Student: The target is a bacterial phosphatase: MTTLTMMRQFLPISDTLATAGQPTEAEFVALAQAGYEVVINLALPTSDHALPDEQAAVAGLGMAYVAIPVVWENPTLTDLDQFFAAMDTYQGRKILVHCALNMRVSVFVYLYRVLKLGLDPAAAQQDLLSIWQPNECWQRFIDQAIASL

The starting minibinder is: SEKEEEEKENKEFYKIYPKIKGEIRKEFLKWAKKEGPKKKDPESFETGAWDVFDAVFKKEGFELGDDQLKFLFKKYAA

Predicted structure:
């Protein structure tokens, strides 16, 4: 039986936002059945467990699909701006944001909640740290984003 | 309740884990030697390790949760 809580690193953030690692095809069906309307994917199409054509799978279920491939070793402010733009575009919709294991996504969502939504960094940090402790590369990216945006 | 289900799954995990420690180590080391060097970043490496742990526990009819996978990763890959 496929449920959302069985999805790798599934983390509900709010009534309209959840994050996760790479969903399977069956898990995308479960997302659609749970009322998710938008999928934002930050993984590369070459990442582990990537579906052959995730856009087609997601669109075939009636959900919007946004791909913003983030290179693990080199996340950029351009990537972040594209993510913020996608979140603004689909404001009010039920959104799932995923990558391979939620590590990249947890940082991007942290930055969105702090920089765009004005959430207290300490509160937003709890969700990030439940996924992982960002390494040196990703901590530098966080610091860069906060200093620049 | 969600808490009661989590406690039941933890109890089942700890019944199984001691019996298969050797197989987990064997399969992880085999994977780490053959496939591990192909993983370019920590997220890809951990994803692959999680797949190995899942495969071993599925033979016992048990599906691992994220906290159990993190525990196994720290135990065998750290």
């Amino acid at each position: 039986m496929t449920t959302l809580t069985m999805m790798r690193q599934f983390l509900p953030i709010s009534d309209t936002l959840a994050t996760a690692g790479q969903p399977t095809e069956a898990e995308f069906v479960a997302l659609a059945q749970a009322g998710y309307e938008v999928v934002i994917n930050l993984a590369l199409p070459t990442s582990d467990h990537a579906l052959p054509d995730e856009q087609a799978a997601v669109a075939g279920l009636g959900m919007a699909y946004v791909a913003i491939p983030v290179v693990w070793e080199n996340p950029t402010l351009t990537d972040l701006d594209q993510f913020f733009a996608a979140m603004d575009t689909y404001q009010g919709r039920k959104i799932l944001v995923h990558c391979a294991l939620n590590m990249r996504v947890s940082v991007f969502v942290y930055l969105y909640r702090v920089l765009k939504l004005g959430l207290d960094p300490a509160a937003a940090q709890q969700d990030l740290l439940s996924i992982w402790q960002p390494n040196e590369c990703w901590q530098r990216f966080i610091d860069q984003a906060i200093a620049s945006l | 309740s969600e808490k009661e289900e989590e406690e039941k799954e933890n109890k089942e995990f700890y019944k199984i884990y001691p019996k298969i420690k050797g197989e987990i180590r064997k399969e992880f080391l085999k994977w780490a030697k053959k496939e591990g060097p192909k993983k370019k970043d920590p997220e890809s490496f951990e994803t692959g390790a999680w797949d190995v742990f899942d495969a071993v526990f599925k033979k016992e009819g048990f599906e691992l949760g994220d906290d159990q996978l993190k525990f196994l990763f720290k135990k065998y890959a750290a």

Tutor: Every structure and effect discussed here is a computed prediction, not a measurement.

Student: Would the D51N variant be a stronger or a weaker candidate for binding?

Tutor: Much weaker, by prediction. Asp51, in the binder's second helix, forms a salt bridge with target Arg8 and a hydrogen bond with target His49. Asparagine is similar in size but neutral, and the variant finds no reliable placement, suggesting that the charge matters.

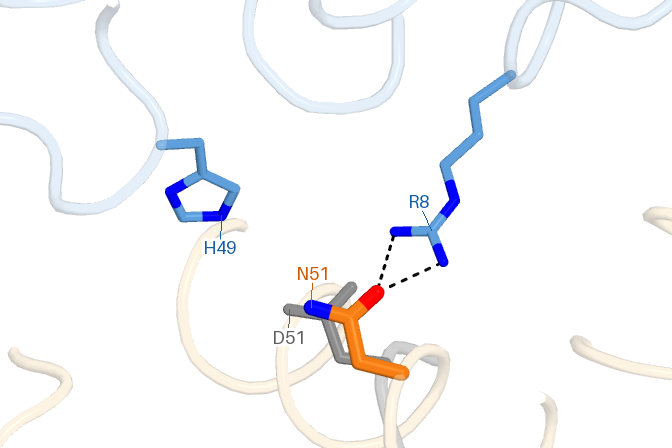
D51N beside Arg8 and His49, with the old side chain gray, the new one orange and target residues blue. These views use one predicted model apiece and draw its polar contacts as dashes; a bond that most other predictions lack is treated as absent in the text.

Student: Does the E43L variant lose affinity?

Tutor: Yes, predicted affinity falls sharply. Binder Glu43, also in helix 2, nestles against target Trp72, Ala100, Leu101 and Met103, hydrogen-bonds to the backbone there and pairs with target Arg104. With leucine the docking becomes uncertain, probably because hydrocarbon cannot replace those polar bonds.

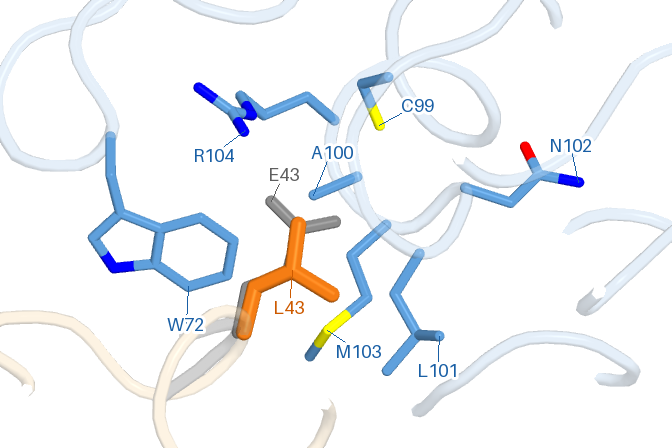
E43L overlaid on the earlier pose, with target Trp72 and Cys99 through Arg104.

Student: Does D54Q impair binding?

Tutor: Yes, modelled binding is badly impaired. Asp54, farther along binder helix 2, also forms a salt bridge with target Arg8. Glutamine gives no dependable complex, so that arginine seems to need this negative partner too.

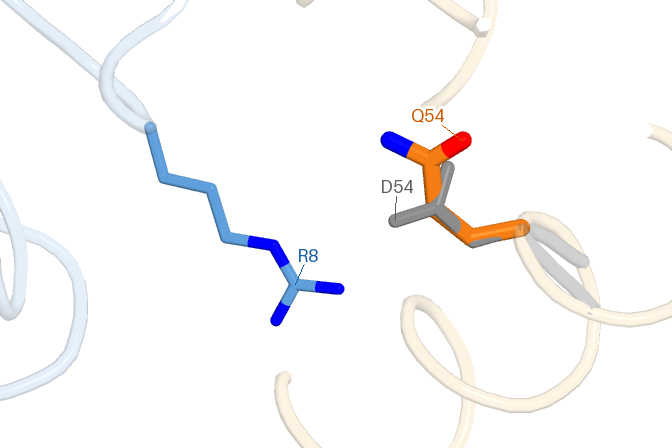
D54Q overlaid on the earlier pose, with target Arg8.

Student: What is the net effect of D66N?

Tutor: A large predicted gain, and this variant becomes the template for further replacements. Asp66, in binder helix 3, hydrogen-bonds to the backbone of target Gln9. Asn66 keeps that bond, adds the backbones of target Thr5 and Met7, and rests against Arg8. Its amide can donate hydrogen bonds as well as accept them, which plausibly suits exposed backbone. Elsewhere, binder Lys70 gains a bond to target Gln9, and binder Glu46 meets target Met103.

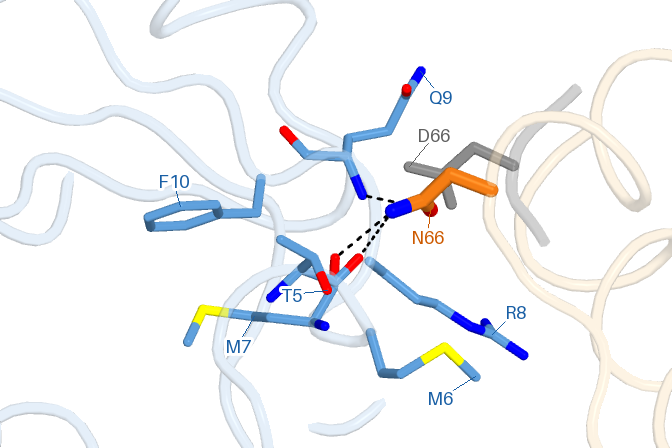
D66N beside target residues Thr5 through Phe10.

Student: How would W50Q change engagement with the target?

Tutor: It is expected to weaken engagement greatly. Trp50, in binder helix 2, lies against target Arg8, Gln9 and Leu101. Glutamine leaves the binder without a settled position, perhaps for want of that broad ring surface.

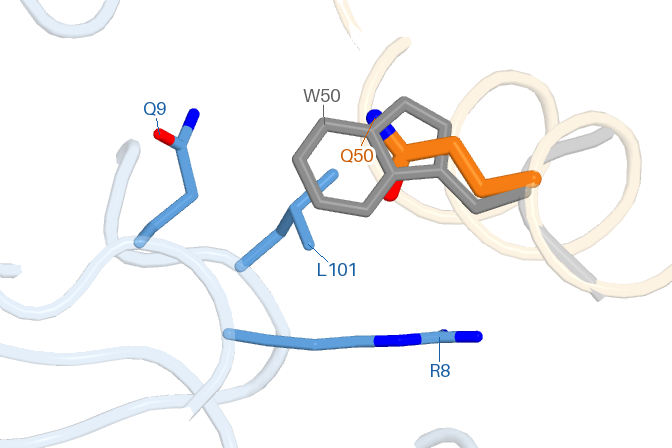
W50Q overlaid on the earlier pose, with target Arg8, Gln9 and Leu101.

Student: What does W50D do to binding?

Tutor: It severely weakens predicted binding, and no trustworthy arrangement emerges. Aspartate removes the ring and would put a charge near the target's hydrophobic Leu101, both likely costs.

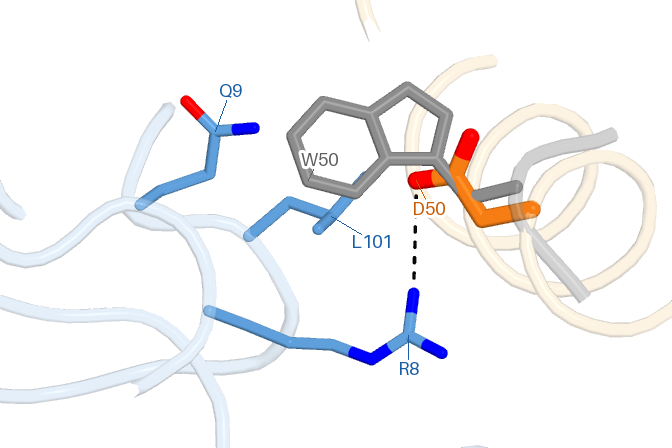
W50D with target Arg8, Gln9 and Leu101.

Student: Would G65D make a stronger or a weaker candidate?

Tutor: Neither; it is predicted to be equivalent. Gly65, in a binder loop, only grazes target Met6. Aspartate makes fuller contact to no evident benefit, so the template keeps glycine.

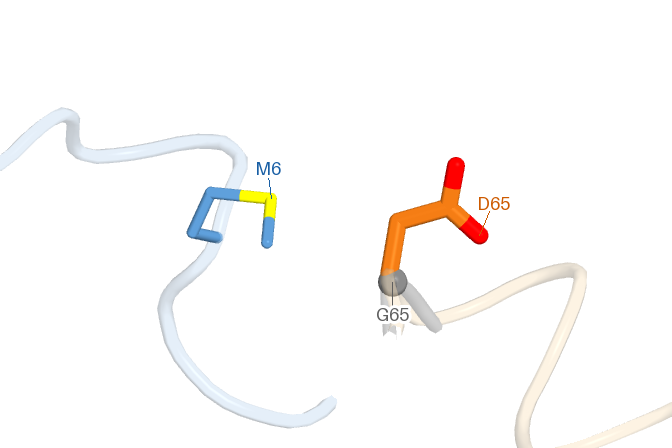
G65D beside target Met6.

Student: Does the variant with both D51G and E63I lose affinity?

Tutor: Yes, a great deal of predicted affinity. In the template, Asp51 holds target Arg8 and His49, while loop residue Glu63 touches target Met6. The variant cannot be placed with confidence. D51N makes the loss of Asp51 a reasonable suspect, but this pair does not separate the effects.

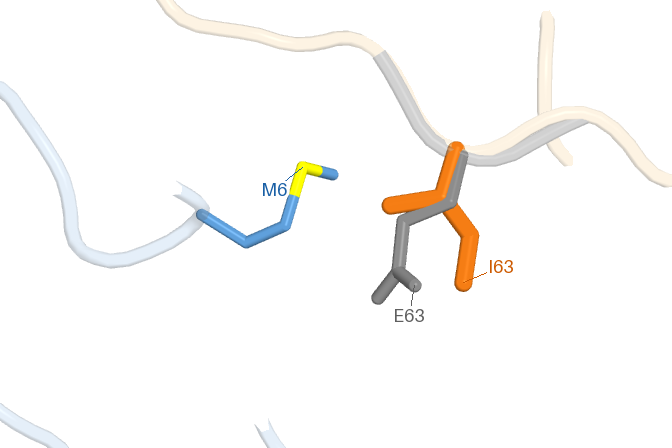
E63I overlaid on the earlier pose, with target Met6.

Student: Does W50Y impair binding?

Tutor: No, modelled binding is left intact. Tyrosine still covers target Arg8 and Leu101, though contact with Gln9 goes, as do binder Glu43's bonds to the backbone of target Leu101 and Asn102. Given the glutamine and aspartate results, an aromatic ring appears to be what counts. The template retains Trp50.

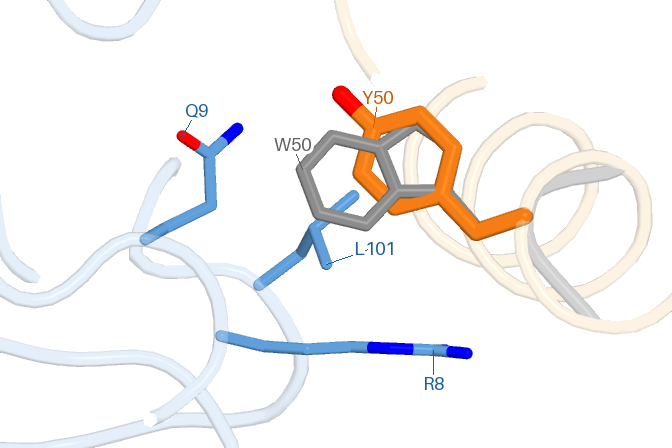
W50Y with target Arg8, Gln9 and Leu101.

Student: What is the net effect of altering the template with E2A?

Tutor: Essentially none is predicted. Glu2, in binder helix 1, merely brushes target Thr5, and alanine makes no lasting contact, so there seems little to lose. Glu2 stays.

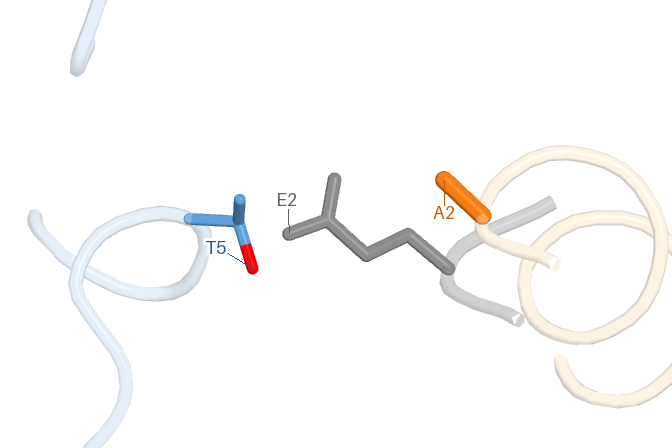
E2A with target Thr5.

Student: How would E43I together with W50Y change engagement?

Tutor: Computed engagement weakens greatly, and the binding geometry becomes uncertain. Since W50Y alone is tolerated, E43I is the likelier cause. Like leucine, isoleucine cannot pair with target Arg104 or offer side-chain hydrogen bonds to the nearby backbone.

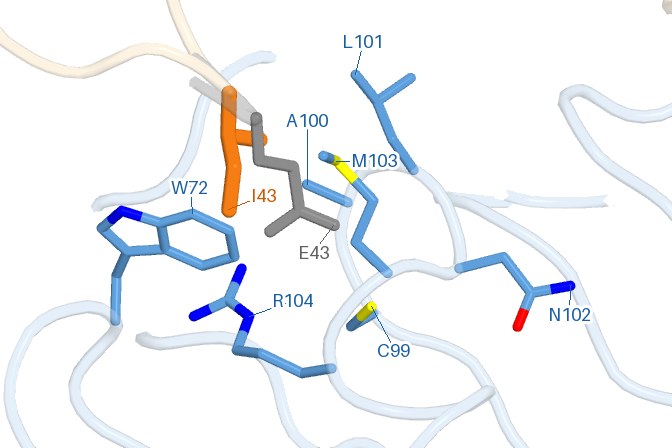
E43I with target Trp72 and Cys99 through Arg104.

Student: What does G65S do to binding?

Tutor: Nothing notable; predicted binding holds steady. Serine skims target Met6 much as glycine does. This loop position seems tolerant of small polar residues, and the template is unchanged.

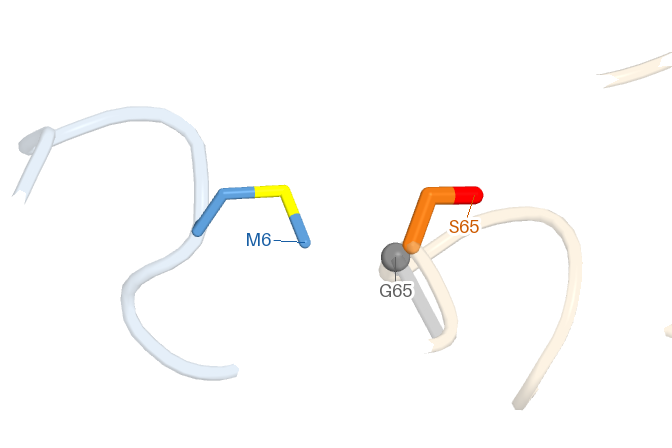
G65S beside target Met6.

Student: Would the D51Y variant be stronger or weaker?

Tutor: Far weaker, the prediction says. Tyrosine leans on target Arg8 and His49 but lacks aspartate's salt bridge and hydrogen bond. Binder Ser44 also loses its bond to target Asp48, and binder Glu46 its contact with target Met103. Bulk apparently cannot substitute for charge here.

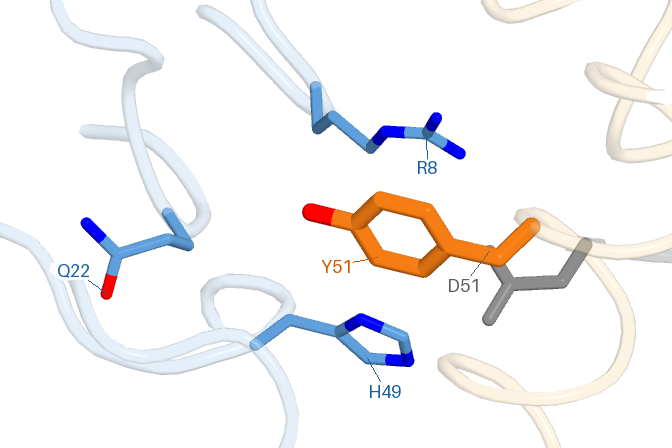
D51Y with target Arg8, Gln22 and His49.

Student: Does the D41N variant lose affinity?

Tutor: No, it gains predicted affinity and becomes the template. Asp41, in a binder loop, rests on target Trp72 but lies close to the target's negative Glu73. Asparagine keeps the packing and hydrogen-bonds to Glu73, probably turning repulsion into attraction. The gain comes even though binder Glu43 loses its bonds to the target backbone.

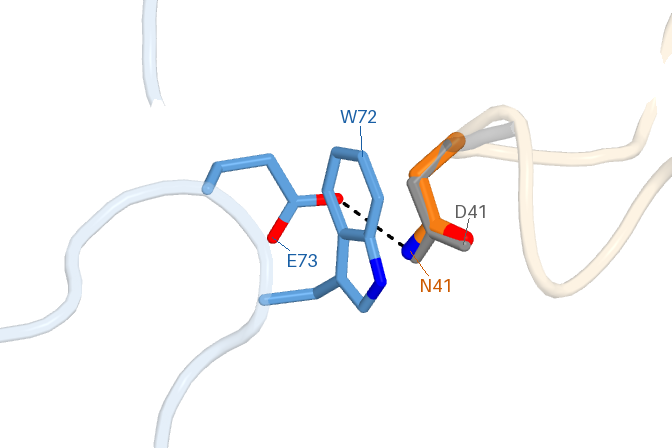
D41N beside target Trp72 and Glu73.

Student: Does E63D impair binding?

Tutor: No, expected binding is about the same. The shorter side chain in this binder loop scarcely reaches target Met6, suggesting that glutamate's contact there contributes little. The template keeps Glu63.

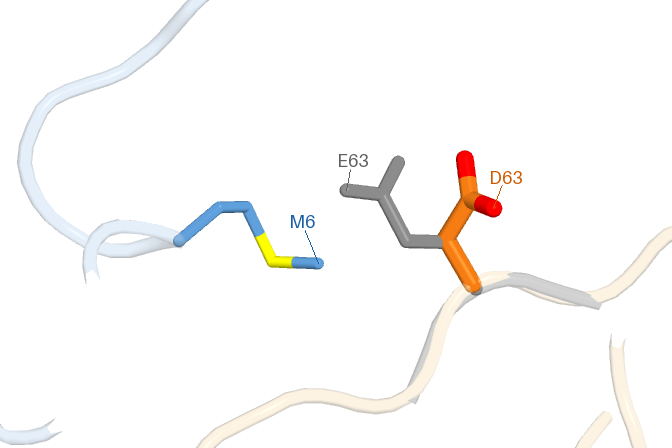
E63D beside target Met6.

Student: What is the net effect of combining E9R and E46Q?

Tutor: A gain in predicted binding, and both enter the template. In binder helix 1, Glu9 has no persistent contact, whereas Arg9 reaches target Met6. In helix 2, Gln46 lies against target Leu101 and Met103 as glutamate does. Binder Glu2 also settles onto target Thr5, while binder Lys70 loses its bond to target Gln9. The added packing may help, or the removal of charge beside hydrophobic residues, but neither replacement can be credited alone.

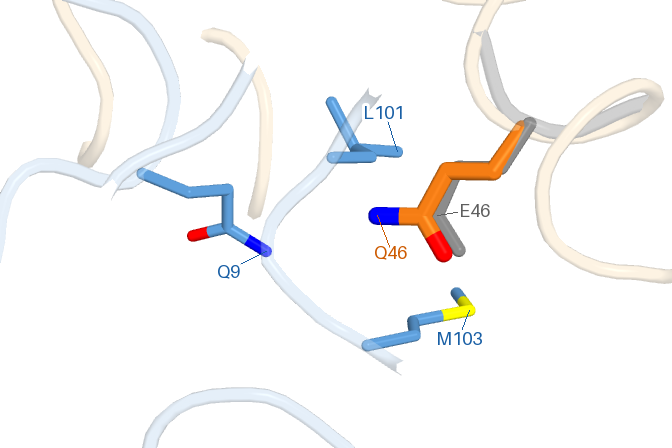
E46Q with target Gln9, Leu101 and Met103.

Student: How would E63R change engagement?

Tutor: Modelled engagement is about unchanged. Arginine keeps glutamate's contact with target Met6, adds a hydrogen bond to its backbone and forms a salt bridge with target Glu27. These richer contacts do not explain the flat result, and the replacement is not carried forward.

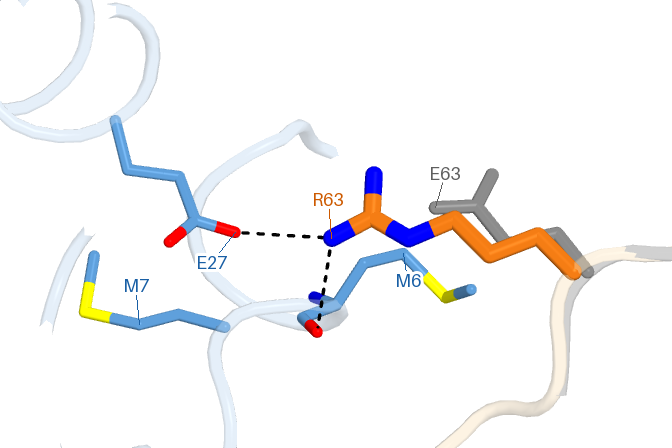
E63R with target Met6, Met7 and Glu27.

Student: What does N66I do to binding?

Tutor: It weakens predicted binding drastically. Isoleucine still touches target Arg8, but the hydrogen bonds to the backbone of target Thr5, Met7 and Gln9 disappear. That supports the idea that the amide is what makes binder Asn66 valuable, and it stays.

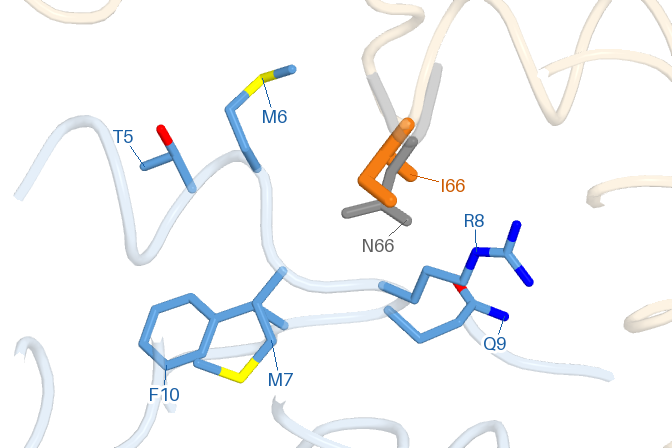
N66I beside target residues Thr5 through Phe10.

Student: Which design is best overall?

Tutor: The template carrying E9R, D41N, E46Q and D66N, which is predicted to bind far better than the start: SEKEEEEKRNKEFYKIYPKIKGEIRKEFLKWAKKEGPKKKNPESFQTGAWDVFDAVFKKEGFELGNDQLKFLFKKYAA

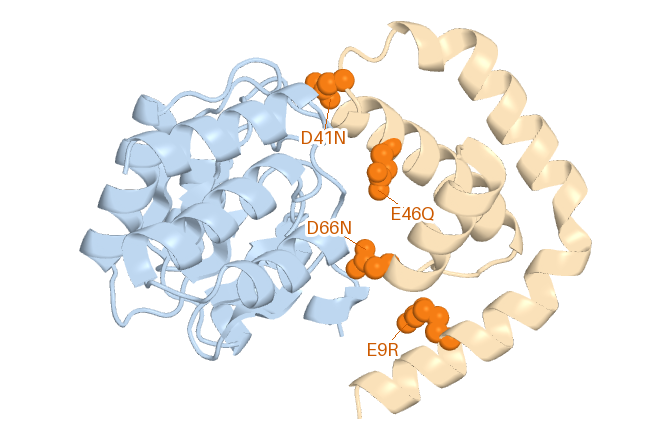
The whole final complex, with the target pale blue, the binder pale orange and side chains that differ from the start as orange spheres.

Student: So what does this target want from a binder?

Tutor: The predictions favor negative charges on binder helix 2 where they meet the target's arginines: Glu43 for Arg104, and Asp51 and Asp54 for Arg8. They favor an aromatic ring at binder position 50, tryptophan or tyrosine, spanning target Arg8 and Leu101.

Elsewhere they prefer neutral amides to acids: binder Asn66 against the target backbone from Thr5 to Gln9, and binder Asn41 beside target Glu73. Binder Arg9 and Gln46 are favored as a pair, while positions 2, 63 and 65 seem indifferent to the replacements tried.

They argue against neutral or hydrophobic substitutes for the acids facing those arginines, a small polar residue in place of the ring, and a side chain at position 66 that cannot donate hydrogen bonds.